# Minibinder design against the Orientia tsutsugamushi phage integrase central domain-containing protein

Target sequence: MRNRIKERERKANDITFKELCYKYIEEYAKIYTINWQKDAARIYNYGKLLFLKKIREIKRNDIEQIFNDISQDGKYATANQFLVTLSSIFNKAIKWELIDRNPTLRIDINTKCKQEKDV

Starting binder sequence: QEKPEKPFSYLFLKLLELVSEYVDNIDDEKIREALRKFVEENRVTREQIRELSKAIKELARNSDDDDDPKRIKIYALVADLLRDIAEEKEEQ

Here is the predicted structure of the unmutated complex.
Amino acid sequence: MRNRIKERERKANDITFKELCYKYIEEYAKIYTINWQKDAARIYNYGKLLFLKKIREIKRNDIEQIFNDISQDGKYATANQFLVTLSSIFNKAIKWELIDRNPTLRIDINTKCKQEKDV
Amino acid sequence: QEKPEKPFSYLFLKLLELVSEYVDNIDDEKIREALRKFVEENRVTREQIRELSKAIKELARNSDDDDDPKRIKIYALVADLLRDIAEEKEEQ
């Protein structure tokens, strides 16, 4: 009985990553950040594989694969910035009570990735 | 009263999608036609066209070190073309 009501409420709040990005840009980034346009471009350029996924279905591995692909192209700063942008987006999703956990947690950024490679 | 159907964030992301189609083969006339079609199909108002132009111009100005020069060029071009389109609608 109460589960049916909660399921309807959960379905009503179960949004896609693309919809979350629209909300993030409209309700947060445009208002409080200087370079929200870069966030939008970064989301589109690298995050569109996630667009149709429901945000509750996005796992760390989904994000980590994208991060690793950008890093393999040698774009280490871009890969790091992508993670920072996604982490900010999912933290807002937590604040908005759309998800419980940020799926970017424990993905290490490229601080000295060239030191690990023999270049 | 015109009926803007989509929020600005939606229109901007769609614009970036359009821009990405031309980044490897920048052609002013094809991009202008694509932008007019984009404005018409999404019922983008003149005010929204100006806001889109302003936003993508800012993207061109605030590009980071990893950005492809072709992306910077197409962002600036699209900003100018959108301004032209907004002025065309004003003259009509």

All structures and binding effects described here are computed predictions, not measurements.

1. L16V/N62M reduces predicted binding relative to the starting design, which is the baseline. Binder L16, in helix 1, rests against target A40, A41 and Y44, while loop residue N62 hydrogen-bonds to target N35 and K38. The variant cannot be placed reliably on the target. Valine shortens the hydrophobic reach and methionine gives up a polar amide, so either could be responsible.

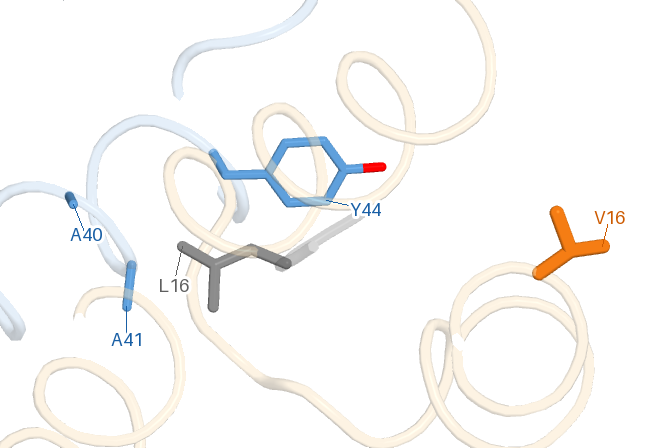
L16V laid onto the earlier design's pose near target A40, A41 and Y44, with the old side chain gray, the new one orange and target residues blue. Here and below, any dashes link polar atoms that lie close in one sampled model; the text follows the consensus of the predictions, so the two can differ.

2. F12W/L16Y comes out behind in the prediction. Binder F12 lies against target W36, Q37 and A40, sharing that alanine with binder L16. The model finds no dependable binding arrangement for the variant. Enlarging side chains on successive turns of the helix may crowd this surface.

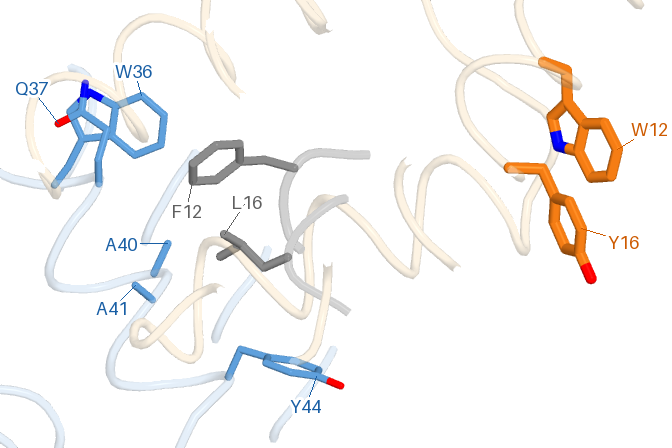
F12W/L16Y laid onto the earlier design's pose, with target W36, Q37, A40, A41 and Y44.

3. Y10F/L16S is computed to be unfavorable, and its position on the target is uncertain. Binder Y10 touches target Y22, and phenylalanine keeps the ring while dropping the hydroxyl. Serine at 16 removes most of the nonpolar surface that meets target A40, A41 and Y44, making it the likelier cause.

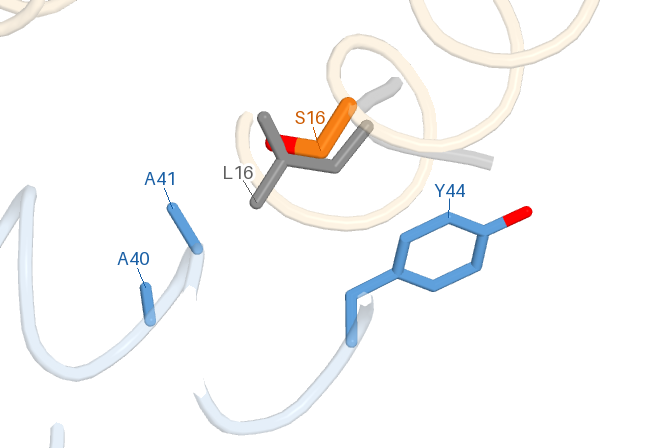
L16S beside target A40, A41 and Y44.

4. P7E/F8D/E17Y/D66E scores below the baseline. Before mutation, binder P7 grazes target E26, F8 lies against target K30 and W36, E17 meets target Y44, and D66 hydrogen-bonds to target T78. No reliable complex emerges. Losing the F8 ring while placing acids near target E26 is a plausible cost, but the mutations cannot be separated.

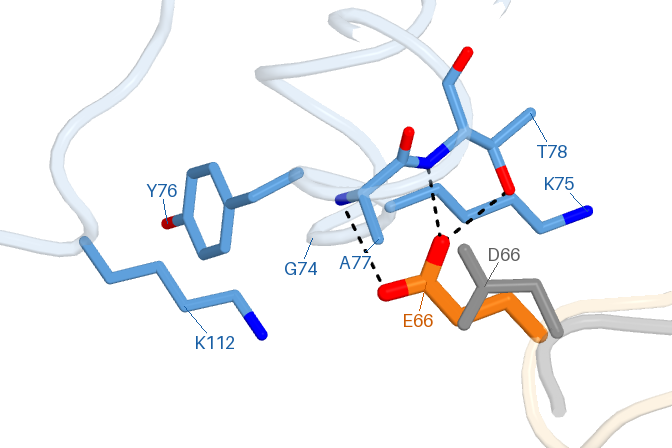
D66E with the target segment from G74 to T78, and K112.

5. P7L/S9G/L13E/L16D is predicted to destabilize the complex and gives no clear binding mode. Binder S9 hydrogen-bonds to target Y22 and E26, and L13 sits against target Y22, I25 and A40. Glycine removes a side chain and tends to loosen helices. Acids at 13 and 16 would bring charge onto a largely nonpolar surface, where shedding water is costly.

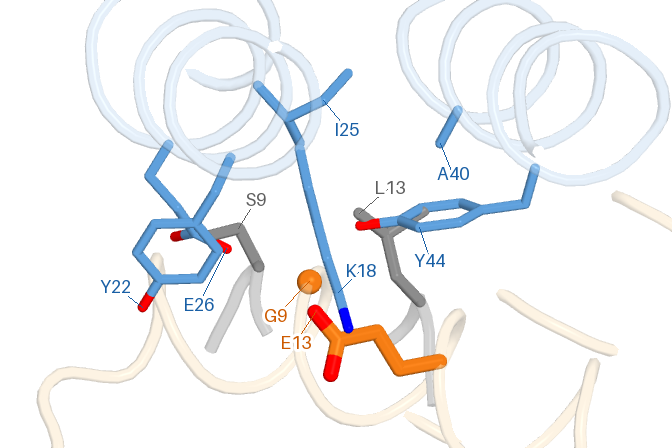
S9G and L13E among target Y22, I25, E26, A40 and Y44.

6. With D66Y/Y75L, predicted binding is reduced. Binder D66 hydrogen-bonds to both the backbone and side chain of target T78, whereas binder Y75, in helix 4, only brushes target A41 and N45. The variant's placement is unresolved. Tyrosine may fit poorly where the short aspartate sits, or losing Y75 may disturb the binder's own fold.

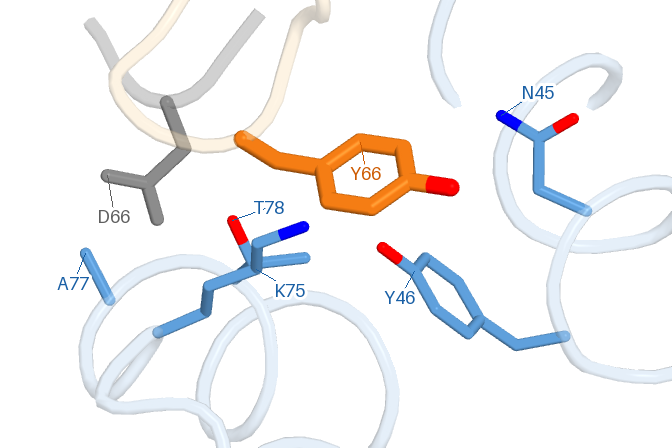
D66Y near target K75, A77 and T78.

7. S9A/L13M/N62H/S63K comes out ahead in the prediction and becomes the baseline. Binder A9 loses the serine's side-chain hydrogen bonds but stays against target Y22, I25 and E26, keeping its backbone bond to E26. Binder M13 trades target A40 for Y44. In the loop, H62 gives up the asparagine's hydrogen bonds and K63 makes no lasting contact, while binder D65 gains hydrogen bonds to target A77 and T78. Better nonpolar fit and a repositioned loop could both contribute, and the lost polar contacts appear dispensable.

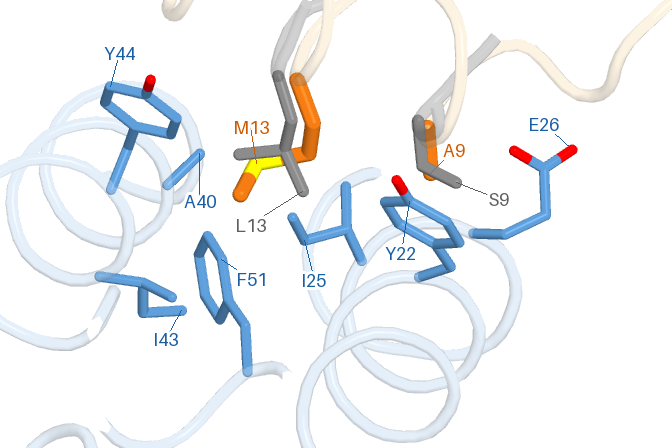
S9A and L13M with target Y22, I25, E26, A40, I43, Y44 and F51.

8. A9R/Y10M scores far below the new baseline, with no trustworthy model of the complex. Binder A9 is tucked against target Y22, I25 and E26, and Y10 adjoins the same Y22. Arginine might seem a natural partner for E26, but the space probably suits only a small side chain. The lost ring at 10 may add to the cost.

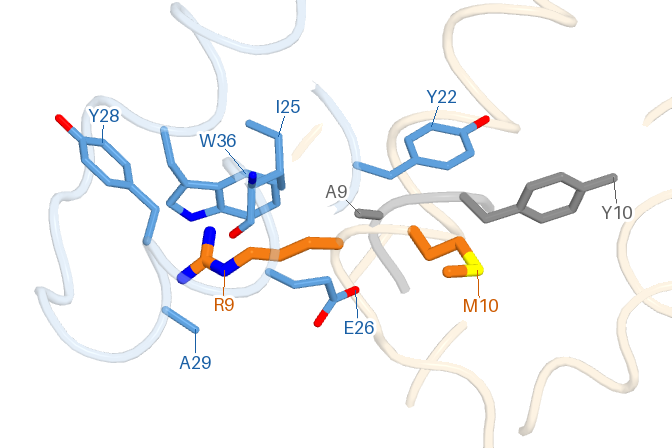
A9R/Y10M near target Y22, I25, E26 and W36.

9. L16I/A55K/D64V/D65P is computed to be strongly unfavorable, and the binder has no settled position. In the baseline, binder L16 meets target A40 and Y44, and A55 in helix 3 touches target W36. Binder D64 forms salt bridges with target K38 and R42, and D65 hydrogen-bonds to target A77 and T78. Valine and proline cannot reproduce those side-chain interactions, though the long lysine or reshaped residue 16 could also be at fault.

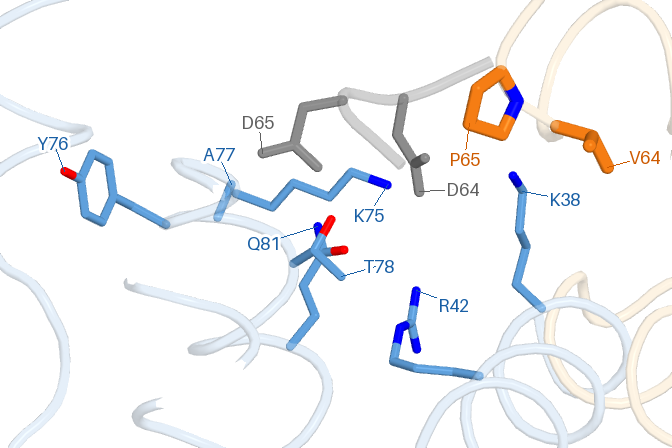
D64V and D65P laid onto the earlier design's pose, with target K38, R42, A77 and T78.

10. Y10K/A55Q/E58R/R71S falls far behind in the prediction. Binder K10 still touches target Y22, and Q55 adds a hydrogen bond to target Q37. However, binder R58 only skims Q37, and S71 loses the arginine's contact with target N45. Elsewhere, binder F8 leaves target K30, and D65 loses its bonds to the target backbone. These scattered changes suggest a shift in seating that the new hydrogen bond does not repay.

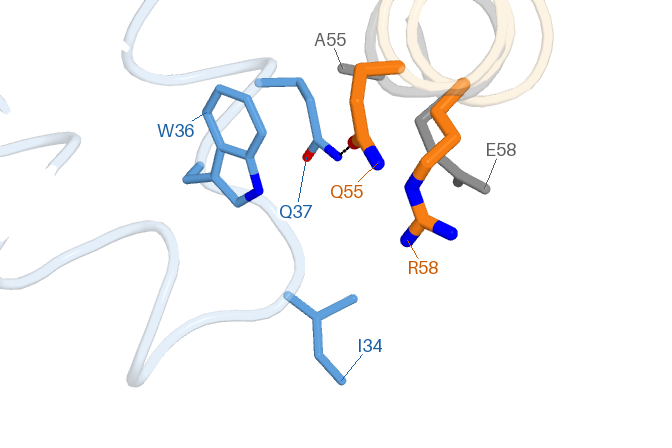
A55Q and E58R beside target I34, W36 and Q37.

11. S20D/E58K improves predicted binding and is carried forward. Binder D20 keeps the serine's contact with target Y44 and adds a salt bridge to target K48. Binder K58 stays against target Q37 and hydrogen-bonds to the backbone of target I34. Binder M13 and L16 also regain target A40 and A41, respectively. Both mutations plausibly supply complementary polar partners at the rim of the nonpolar patch, though their shares are unknown.

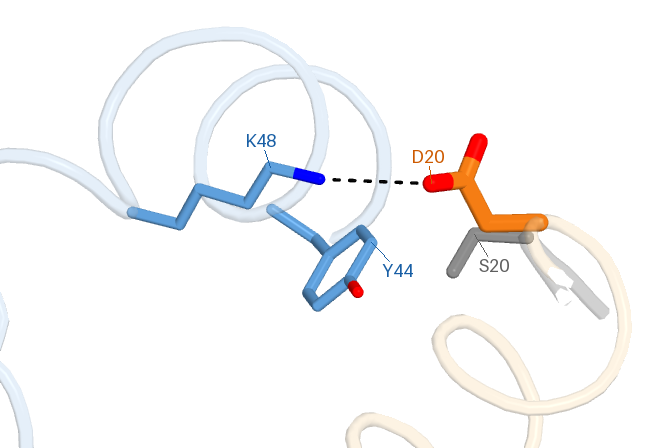
S20D with target Y44 and K48.

12. A9N/F12Y/E17I/L59I is predicted to destabilize the complex greatly, leaving its geometry undetermined. Asparagine enlarges the closely enclosed binder residue 9, and tyrosine adds a hydroxyl where F12 meets target W36, Q37 and A40. The isoleucines introduce branching near the backbone at 17, beside target Y44, and at 59, against target Q37, K38 and A41. Crowding at 9 would agree with variant 8, but is only one candidate.

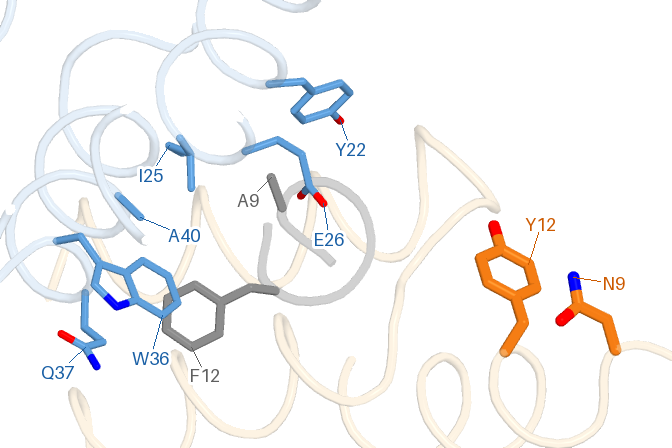
A9N and F12Y laid onto the earlier design's pose, with target Y22, I25, E26, W36, Q37 and A40.

13. M13F/D64A leaves predicted binding essentially unchanged, so the baseline stays. Binder F13 keeps target Y22, I25, A40 and Y44, loses F51, and reaches C21 and I43. Binder A64 forfeits the salt bridge to target K38, and neighboring D65 loses contacts with target K75 and A77. A better-filled hydrophobic site may be offsetting a looser loop.

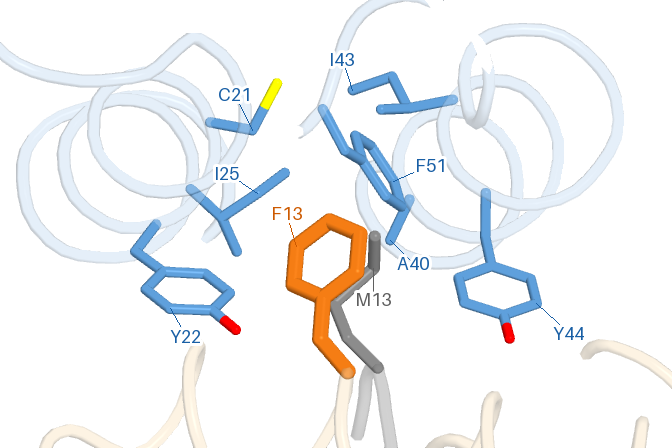
M13F among target C21, Y22, I25, A40, I43, Y44 and F51.

14. P7T/M13F is computed to be favorable and becomes the baseline. Binder T7 touches target E26 much as proline does. F13 again extends to target C21 and I43, this time with binder D64 retained. Together with variant 13, this suggests that the ring suits the site and the aspartate is worth keeping, although a contribution from T7 cannot be excluded.

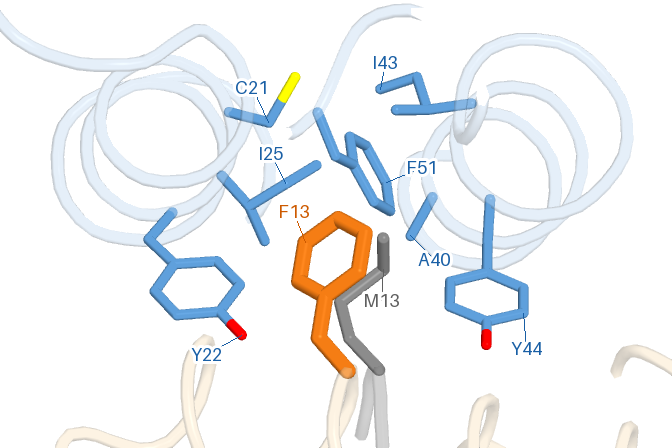
M13F with target C21, Y22, I25, A40, I43, Y44 and F51.

15. A55S/L59Y sharply reduces predicted binding. Binder S55 leaves target W36 to hydrogen-bond with Q37, while Y59 leaves Q37 and hydrogen-bonds to target N45. Helix 1 of the binder also suffers: F8 loses target K30, F13 loses I43 and L16 loses A40. The new polar contacts seem to come at the expense of close nonpolar fit.

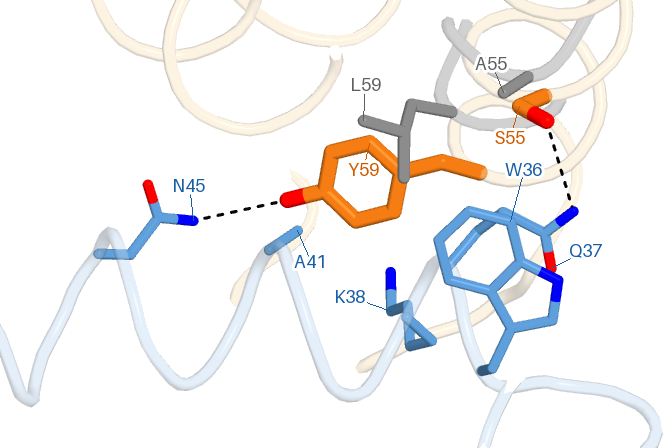
A55S/L59Y near target W36, Q37, K38, A41 and N45.

16. P4Y/F8V scores about level with the baseline in the prediction and is not retained. Binder P4 has no persistent target contact, whereas Y4 lies along target Y22, K23 and E26 and hydrogen-bonds to E27. Binder V8 keeps target W36 and the backbone bond to E26 but loses K30, and binder L16 slips off target A40. Gains and losses may cancel.

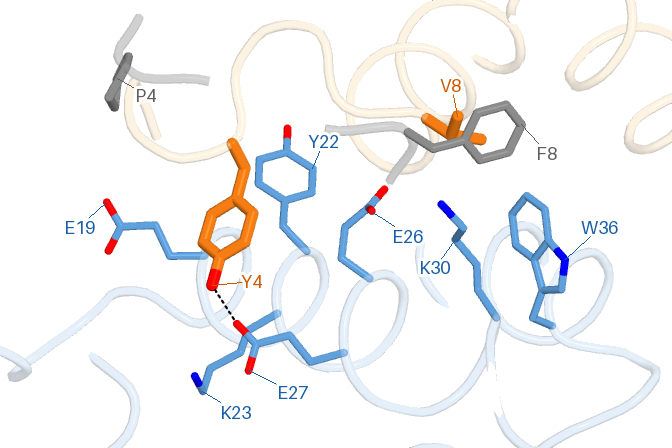
P4Y/F8V with target Y22, K23, E26, E27, K30 and W36.

17. A55L/R71Y comes out far behind in the prediction. Binder L55 keeps target W36 and adds Q37, while residue 71 is only marginally in contact with target N45 before and after. Further away, binder F8 loses target K30, and D65 loses target K75 and its hydrogen bond to T78. Leucine may push helix 3 outward, but the local contacts do not explain so large a drop.

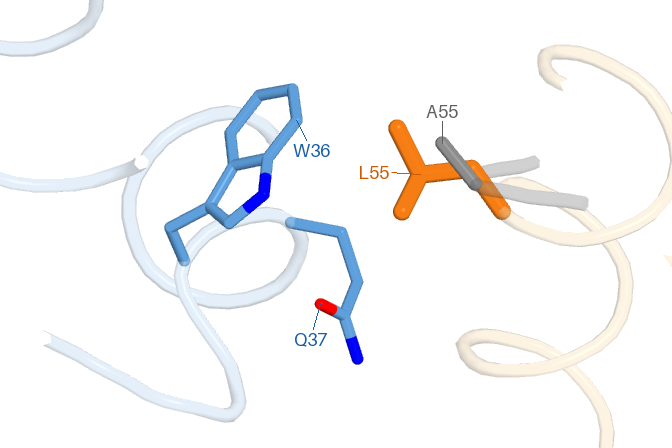
A55L beside target W36 and Q37.

The best design is variant 14, which carries P7T/S9A/L13F/S20D/E58K/N62H/S63K relative to the start. It scores far above the starting design in predicted binding, and its interface is modelled with confidence.

Final binder sequence: QEKPEKTFAYLFFKLLELVDEYVDNIDDEKIREALRKFVEENRVTREQIRELSKAIKKLARHKDDDDDPKRIKIYALVADLLRDIAEEKEEQ

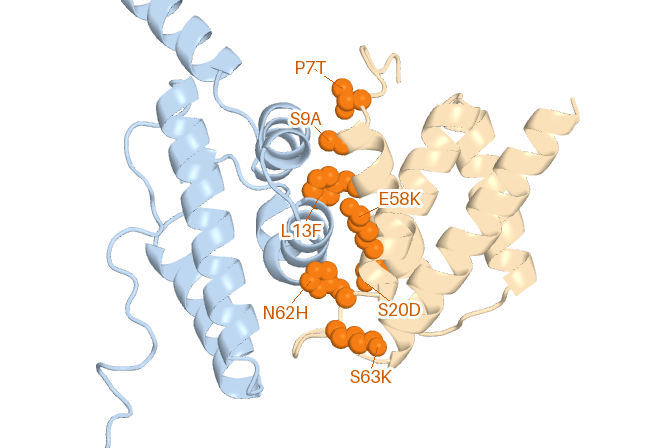
The final complex, with the target pale blue, the binder pale orange and side chains that differ from the start as orange spheres.

The predictions favor a binder whose helix 1 covers the largely nonpolar target surface formed by Y22, I25, W36, A40, I43 and Y44. That means a small alanine at binder position 9, phenylalanines at 12 and 13, and leucine at 16, with Y10 against target Y22. Position 8 appears to accept valine as well as phenylalanine, at least alongside Y4. On helix 3, the preferred residues are A55 against target W36 and L59 across target Q37, K38 and A41.

Around this center, the predictions favor acidic binder side chains: D20 for target K48, D64 and D67 for target K38, and D65 and D66 near target T78. Binder K58 arrives with an improvement, but its contacts do not persist in the final model.

The changes to avoid are large side chains at binder position 9, charge at 13 or 16, and replacements for F12, L16, A55 or L59, since every variant containing one fares worse in the prediction. Each of those variants carries other mutations too, so these warnings are inferences. An added hydrogen bond appears to be a poor trade when it disturbs the nonpolar fit.